Biochemist: The target is 30S ribosomal protein S30 from Nonlabens, possibly just one domain of it: MEVVFNYQHVTGSTELEAYTKEKLQTIFDRYDWVTRADVFFRLENTSSRETGMIANIRLSAPGPRLFAEESHDTFKESVAKAVDQLKTQCEKRKASLIDHA

The starting design is an antibody Fv: VH: EVQLQESGPSLVKPSQTLSLTCSVTGDSITSGEWSWIRKFPGNKLEYMGYIIGSEITYYHPSLKSRISITRDTSKNQHYLQLSSVTTEDTATYYCANLQNGYWGEGTLVTVSA VL: DIVLTQSPATLSVTPGDSVSLSCRASQSVSFFLHWYQQKSHESPRLLIKYVSELVSGIPSRFSGSGSGTDFTLSINSVETEDFGMYFCQQDITGLDTFGGGTKLEIK

In silico complex, binder last:
Amino acid sequence: MEVVFNYQHVTGSTELEAYTKEKLQTIFDRYDWVTRADVFFRLENTSSRETGMIANIRLSAPGPRLFAEESHDTFKESVAKAVDQLKTQCEKRKASLIDHA
Amino acid sequence: EVQLQESGPSLVKPSQTLSLTCSVTGDSITSGEWSWIRKFPGNKLEYMGYIIGSEITYYHPSLKSRISITRDTSKNQHYLQLSSVTTEDTATYYCANLQNGYWGEGTLVTVSA
Amino acid sequence: DIVLTQSPATLSVTPGDSVSLSCRASQSVSFFLHWYQQKSHESPRLLIKYVSELVSGIPSRFSGSGSGTDFTLSINSVETEDFGMYFCQQDITGLDTFGGGTKLEIK
């Protein structure tokens, strides 16, 4: 299982990477057919309340890749929300794979 | 250094099966996405499909009934088969790993009676 | 499928000119947009990944910008070795797709 980090004009952080890997591990443990995660961090100039710290996560899996994007006050919150979206997508994909296995 | 090389016949008759081999050196095909792309006359590129893991494939919907991508990990090769070809399948065929930007040299396959 | 539309189809320039090539996506690809160069009788060569990240070994006269649905490849002071085809490619979800290409040719 491979996790690749990409920073778009944002300073990298080993703490953020460790947090992200921990959250992604919950996906990898349940959905062993996920082969790679590409994680992107960037900042967006927007109003201050709900936005600015964007996490994009793309999962490589059988069939179309899975994708989630979240923008929140911290990168950690954005990662957590993106992983929640991806868990929902993985569960749907799992049902499809089981039907065709 | 990773190298990809396509091989197979350069001329195939209509209704036959086009069969190509991609030989990979410098990396193992057991990890990553290994794909076939073709370039038509007129420079249009079409992503045909890919193989990941030992046996899982995904194909362009327009090709799904005619395409098969397989691999032999002991030879570090992956294969394209395209059945029932017509002259519209004339193209330069590439194997690739697009996530890493690796492309083979390409092989022109002409479908002609 | 996500359709990538490149314009112009052909761009005729003199070496030393600066140029911009456009790629538009039929729906957002976020920043999962890449640029390739392909010269005659060669394989495609990755120039720029993720909109603006210059690939190691690619001259700094190449740059990329954009986001979402509108993307631009810029070449500052075109050199004779730059003539050829340029393709954009997206890989956000589903099967990857390519633009129709822009031919950069000598005037």
């Amino acid at each position: 299982m491979e996790v690749v980090f990409n920073y778009q004009h944002v300073t990298g952080s080993t703490e953020l990477e460790a947090y992200t890997k921990e959250k992604l591990q919950t996906i990898f443990d349940r959905y062993d057919w996920v082969t790679r995660a590409d994680v992107f961090f960037r900042l967006e100039n927007t109003s201050s309340r709900e936005t600015g710290m964007i996490a994009n996560i793309r999962l490589s899996a059988p069939g179309p890749r899975l994708f989630a994007e979240e923008s929140h006050d911290t990168f950690k919150e954005s990662v957590a929300k993106a992983v929640d979206q991806l868990k929902t997508q993985c569960e749907k994909r799992k049902a499809s794979l089981i039907d065709h296995a | 250094e990773v190298q990809l090389q396509e091989s197979g016949p350069s001329l195939v008759k209509p209704s036959q099966t086009l069969s190509l081999t991609c030989s990979v050196t410098g990396d193992s095909i057991t990890s990553g996405e290994w794909s076939w792309i073709r370039k038509f006359p007129g420079n249009k590129l079409e992503y045909m499909g890919y193989i990941i893991g030992s046996e899982i494939t995904y194909y362009h919907p327009s090709l799904k009934s005619r395409i098969s991508i397989t691999r032999d990990t002991s030879k570090n090769q992956h294969y394209l088969q395209l059945s029932s070809v017509t002259t519209e399948d004339t193209a330069t065929y590439y194997c690739a790993n697009l996530q890493n930007g690796y492309w083979g040299e390409g092989t022109l396959v002409t479908v002609s009676a | 499928d996500i359709v990538l539309t490149q314009s112009p189809a052909t761009l005729s320039v003199t070496p030393g000119d600066s140029v911009s090539l456009s790629c538009r996506a039929s729906q957002s690809v976020s920043f999962f947009l890449h640029w390739y160069q392909q010269k005659s009788h060669e394989s495609p060569r990755l120039l720029i990944k993720y909109v603006s990240e210059l690939v190691s070994g690619i001259p700094s006269r190449f740059s990329g910008s954009g986001s979402g649905t509108d993307f631009t490849l810029s070449i500052n002071s075109v050199e004779t070795e730059d003539f050829g085809m340029y393709f954009c490619q997206q890989d956000i979800t589903g099967l990857d797709t390519f633009g129709g290409g822009t031919k950069l040719e000598i005037k």

How does it sit on the target?

Structural biologist: Every structure and effect here comes from a model's prediction of the interface, not from measurement. Numbering runs sequentially along each chain, without an antibody scheme. I call binder residues heavy or light; the rest are the target's.

CDR-H2 lies against the target loop from A61 to P64. Next to it, R65 forms salt bridges with heavy E33 and light D96. The light chain covers the neighbouring strands, with aromatic rings on F40 and F67, and light D91 pairs with R58.

Biochemist: The first trial is heavy E33M + heavy I52L + light I92F + light G94A. What happens?

Structural biologist: Heavy E33 pairs with R65, heavy I52 rests on P62, light I92 meets F67, and the light G94 backbone hydrogen-bonds to R65. The variant is a poorer predicted binder than the start, which remains the baseline. The model cannot place it reliably. Disturbing two partners of R65 may be the cost.

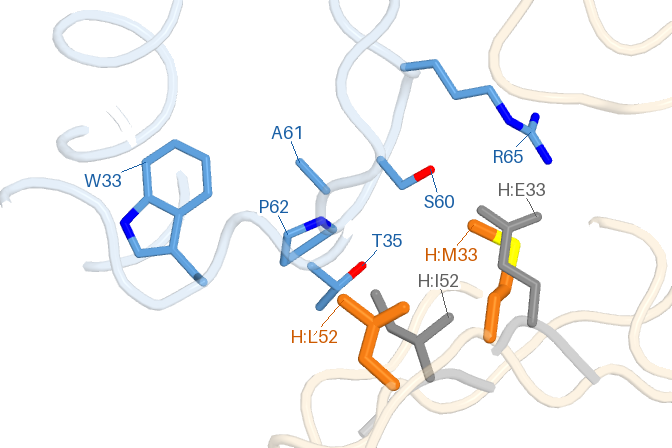
Heavy I52L and E33M near target P62 and R65, with old side chains gray, new ones orange and target residues blue. In every panel, a dashed line is a polar contact in that particular model; the description keeps to bonds found in a majority of the models.

Biochemist: What about heavy I56F + heavy Y58E + light I92F + light T93G?

Structural biologist: Heavy I56 touches P62, heavy Y58 covers G63 and P64, light I92 meets F67, and light T93 grazes R65 and F67. This scores about level with the baseline and is not kept. Heavy F56 reaches both P62 and G63, but light F92 only brushes R65, the other two make no lasting contact, and light F31 leaves R42. Gains and losses may cancel.

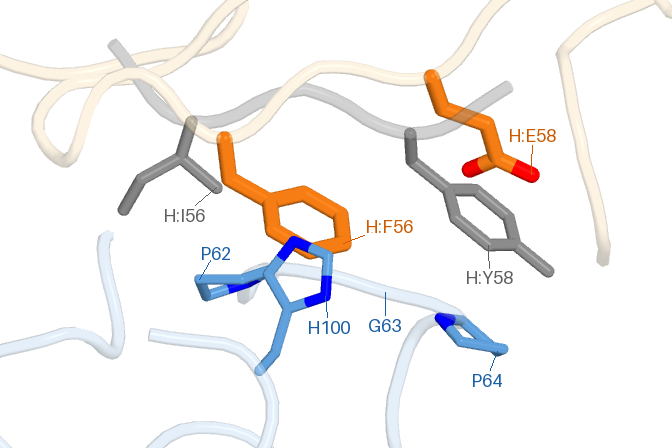
Heavy I56F and Y58E beside target P62, G63 and P64.

Biochemist: And light Y50R + light D91E?

Structural biologist: Light Y50 lies against F40. Light D91 salt-bridges R58, and its backbone hydrogen-bonds to R58 and R65. By the model, this variant is less likely to bind, and its position is uncertain. Glutamate keeps the charge, so its extra length or the lost ring could be responsible.

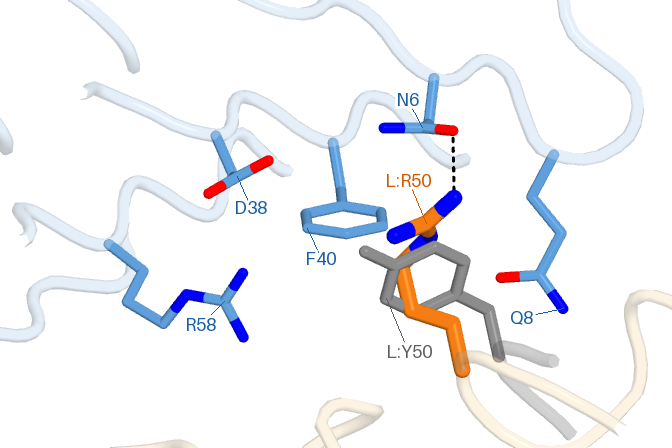
Light Y50R near target D38, F40 and R58.

Biochemist: How does light S30K + light G94S fare?

Structural biologist: Light S30 skims R42, N56, F67 and E69, while light G94 has its backbone bond to R65. The pair scores below the baseline. No dependable structure emerges, so contacts cannot say why.

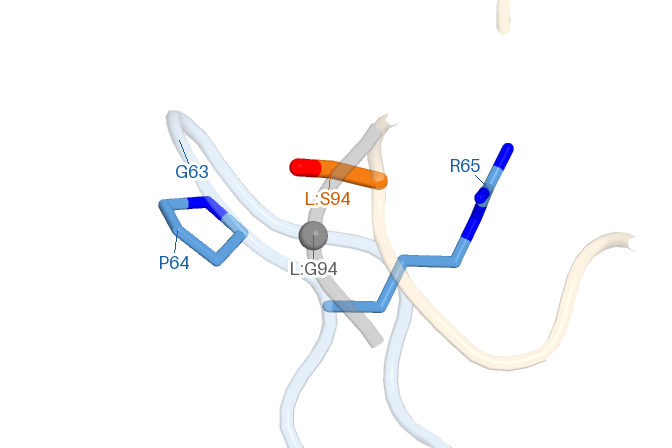
Light G94S beside target G63, P64 and R65.

Biochemist: What comes of light S30L + light D96N?

Structural biologist: Light S30 has only those glancing contacts, whereas light D96 pairs with R65. We get a poorer predicted binder with no settled placement. Neutralizing a partner of R65 is a plausible cause, though the leucine may contribute.

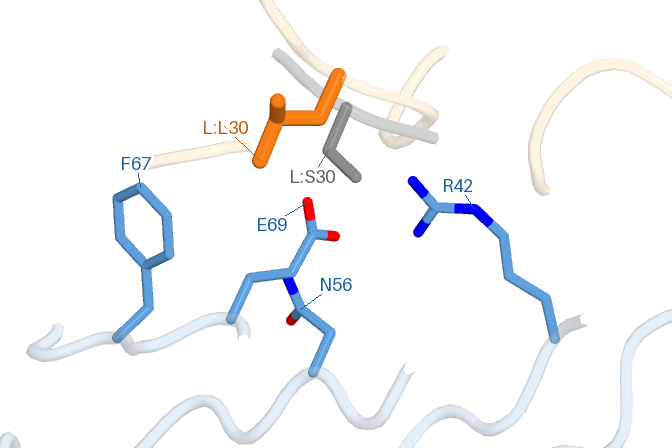
Light S30L among target R42, N56, F67 and E69.

Biochemist: And heavy I52V + light Y50W?

Structural biologist: Heavy I52 sits on P62 and light Y50 on F40. The variant scores below the baseline, and the model is unsure where it sits. Both swaps keep the chemical class, so size may matter at one or both sites.

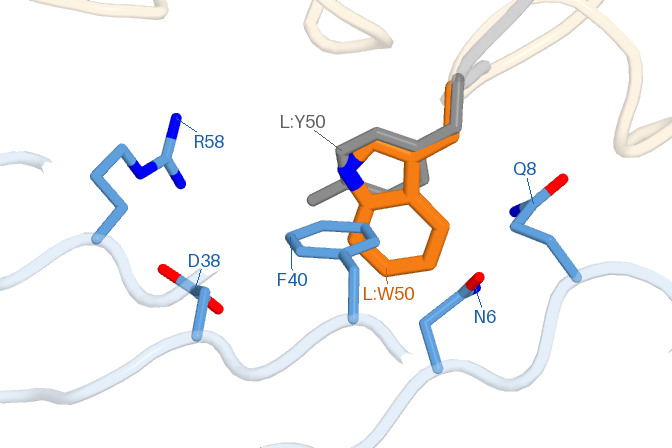
Light Y50W near target D38, F40 and R58.

Biochemist: What does heavy E33R + heavy I56F do?

Structural biologist: Heavy E33 has the salt bridge to R65, and heavy I56 touches P62. The result is a far better predicted binder and becomes the baseline. Heavy R33 hydrogen-bonds to the A61 backbone, which heavy Y50 releases, and heavy F56 spans P62 and G63. Light S30 now meets F67, and light T93 lies against R65 with a backbone-to-backbone hydrogen bond.

Arginine puts a like charge near R65, but the closer fit around the loop seems to outweigh that. Heavy I56F appeared earlier without a net gain, though in different company, so neither mutation earns sole credit.

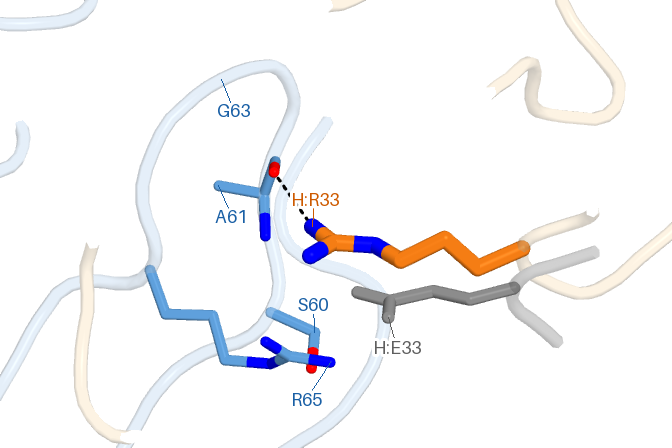
Heavy E33R near target S60, A61 and R65.

Biochemist: From there, what about light F32D + light D91R + light I92S + light T93L?

Structural biologist: Light F32 nestles among F40, R58 and F67, light D91 holds R58 and R65, light I92 touches F67, and light T93 bonds to R65. This scores far below the baseline, without a trustworthy pose. Stripping hydrophobic cover while facing R58 with a positive charge probably undermines the light chain's grip.

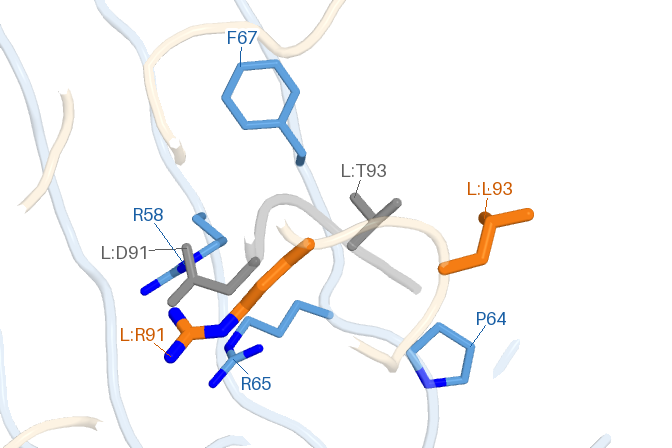
Light T93L and D91R, laid onto the earlier design's pose, near target R58, R65 and F67.

Biochemist: How about heavy Y50W + light F31Y?

Structural biologist: In this baseline, heavy Y50 hydrogen-bonds to the G63 backbone and light F31 leans on R42. The model makes the variant less likely to bind. Light Y31 touches Q8, F40 and R42, and packing appears elsewhere at L97 and D38. But heavy W50 meets G63 without the hydrogen bond, heavy R33 loses its bond to A61, and heavy Y58 leaves G63. Extra packing apparently fails to replace that hold on the loop.

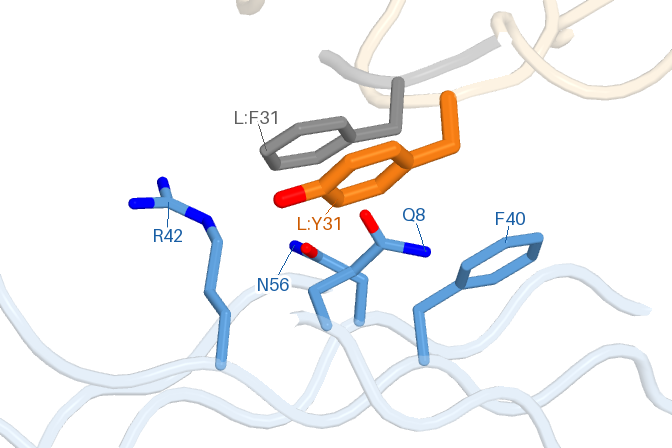
Light F31Y beside target Q8, F40 and R42.

Biochemist: And heavy Q99E + light F31T?

Structural biologist: Heavy Q99 rests against R36, and light F31 against R42. This scores above the baseline, and both mutations carry forward. Heavy E99 forms a salt bridge with R65, while light T31 merely grazes Q8, F40, R42 and N56. The acid looks the likelier contributor, perhaps easing the crowding of positive charge between heavy R33 and R65, but it is not tested alone.

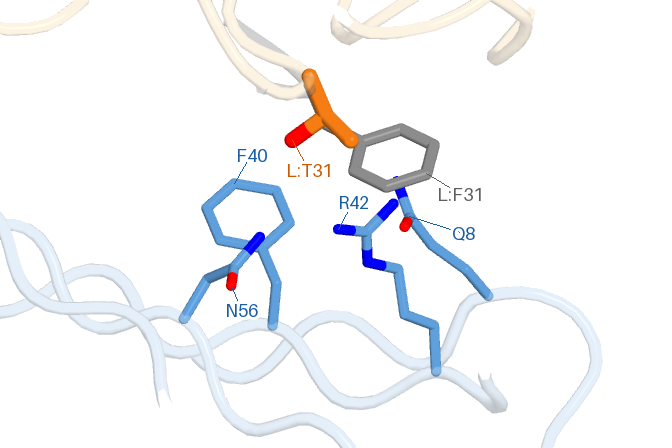
Light F31T near target Q8, F40, R42 and N56.

Biochemist: What happens with heavy F56V + light D91W?

Structural biologist: Heavy F56 covers P62 and G63, and light D91 engages R58 and R65. The variant is far less likely to bind, by the model, which finds no convincing arrangement. Tryptophan cannot supply the salt bridge, and valine probably covers less of the loop.

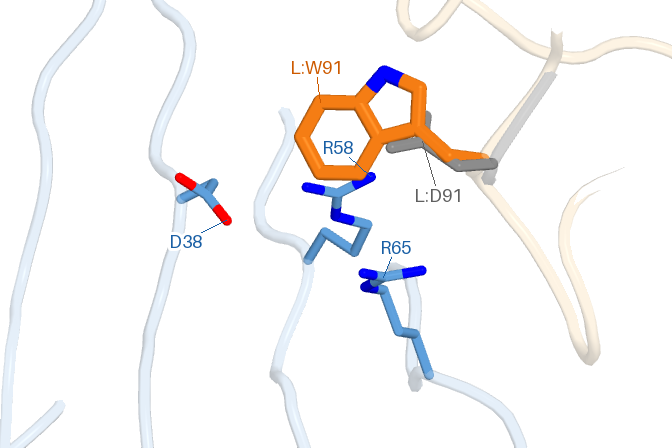
Light D91W, laid onto the earlier design's pose, near target D38, R58 and R65.

Biochemist: And heavy Y50N + light Y50K?

Structural biologist: The heavy tyrosine bonds to the G63 backbone, and the light one contacts F40. This is a far poorer predicted binder, again with uncertain placement. Asparagine may be too short to reach G63, and lysine offers F40 no ring.

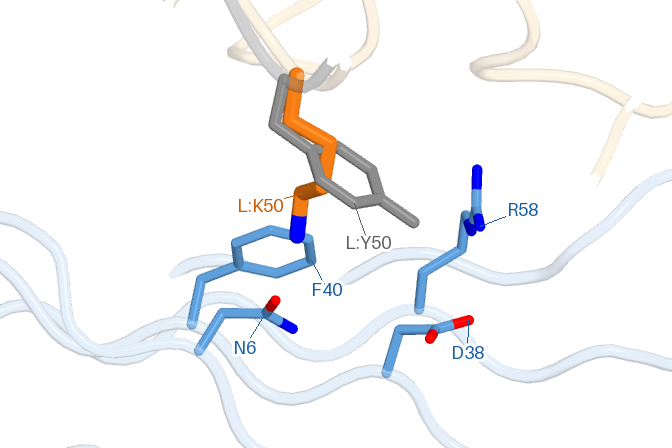
Light Y50K, laid onto the earlier design's pose, near target D38, F40 and R58.

Biochemist: What about light F32G + light Y50K?

Structural biologist: Both original rings touch F40, and light F32 also meets R58 and F67. The variant scores below the baseline. It sits differently, with light K50 salt-bridging D29 and light G32 making no stable contact. That suggests the rings help set the binder's orientation.

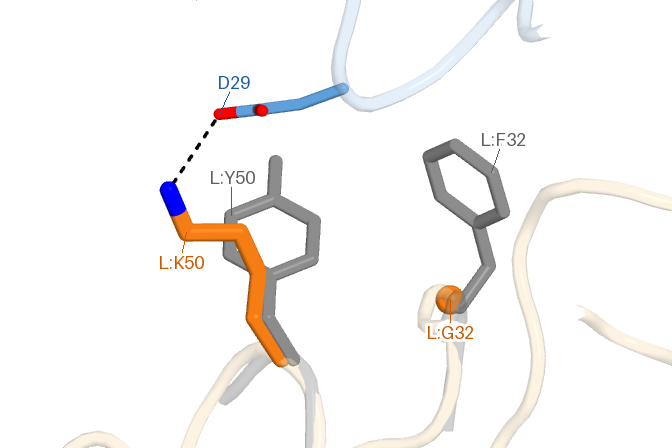
Light Y50K and F32G with target D29, the old binder laid onto the new pose.

Biochemist: How does heavy Y58F + light T93S do?

Structural biologist: Heavy Y58 lies over G63 and P64, while light T93 presses against R65 and bonds to its backbone. The pair scores far below the baseline. Heavy F58 keeps its contacts, and light S93 keeps the bond but loses the packing. So small a difference does not explain so large a drop.

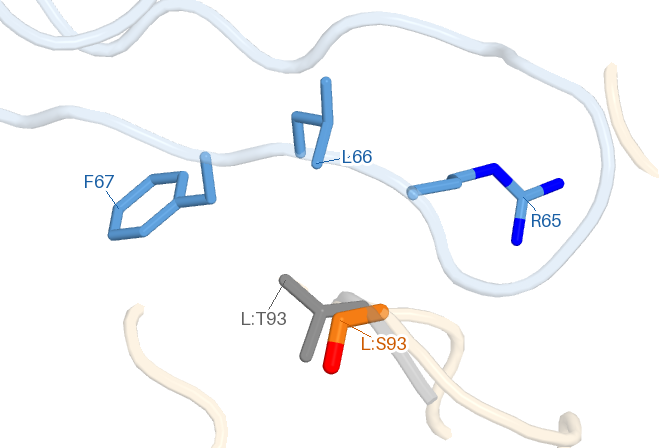
Light T93S beside target R65, L66 and F67.

Biochemist: And heavy S54R + heavy N100R + light T31F + light G94D?

Structural biologist: Heavy S54 and N100 have no consistent target contact. Light T31 skims the patch around F40, and light G94 now just brushes P64. This is a better predicted binder and becomes the baseline. Heavy R54 pairs with D32 and heavy R100 with E2. The restored light F31 meets F40 and N56, and light D94 lies against G63 and P64.

Heavy R33 also gains a hydrogen bond to S60, and heavy I52 reaches T35 and A61, while heavy F56, heavy Y58 and light S30 shed some packing. The new salt bridges plausibly widen the interface, though no mutation is isolated.

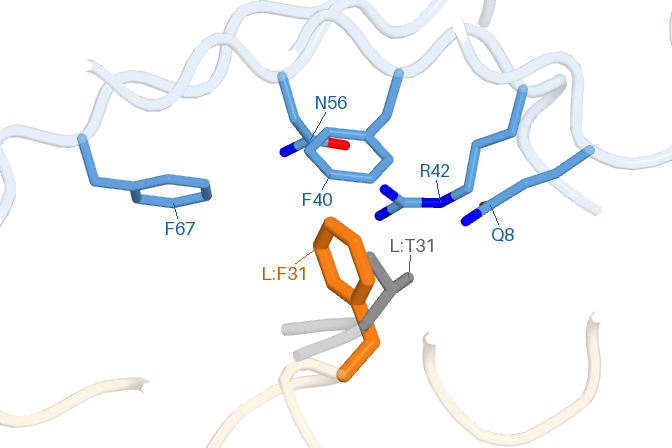
Light T31F near target F40, R42 and N56.

Biochemist: Which design is best overall?

Structural biologist: That one, a far better predicted binder than the start, with a confidently modelled interface. It carries heavy E33R + heavy S54R + heavy I56F + heavy Q99E + heavy N100R + light G94D.

Its sequence is: VH: EVQLQESGPSLVKPSQTLSLTCSVTGDSITSGRWSWIRKFPGNKLEYMGYIIGREFTYYHPSLKSRISITRDTSKNQHYLQLSSVTTEDTATYYCANLERGYWGEGTLVTVSA VL: DIVLTQSPATLSVTPGDSVSLSCRASQSVSFFLHWYQQKSHESPRLLIKYVSELVSGIPSRFSGSGSGTDFTLSINSVETEDFGMYFCQQDITDLDTFGGGTKLEIK

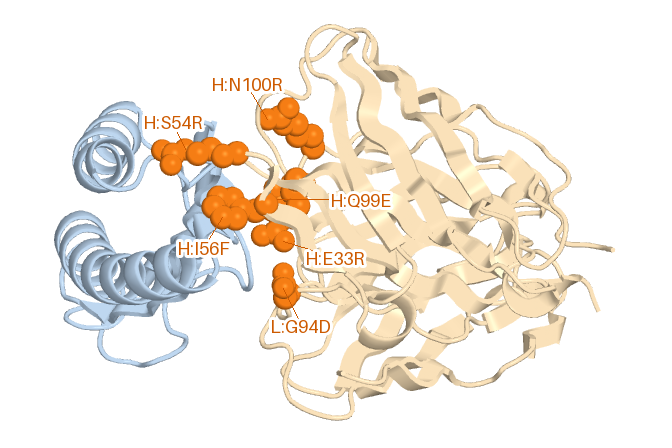
The whole final complex, with the target pale blue, the binder pale orange and side chains that differ from the start as orange spheres.

Biochemist: So what does this target want from a binder?

Structural biologist: The mutations came in groups, so each position's role is an inference. The predictions favor gripping the target loop with backbone-directed hydrogen bonds from heavy R33 and Y50, and with hydrophobic packing from heavy I52, F56 and Y58. Over F40 they favor aromatic rings at light 32 and 50, while light 31 accepts phenylalanine or threonine.

They also favor acids at light 91 for R58 and heavy 99 for R65, with arginines at heavy 54 and 100 for D32 and E2. They argue against replacing light D91, either chain's Y50 or light F32, and against assuming that conservative swaps are safe, particularly heavy Y58F together with light T93S.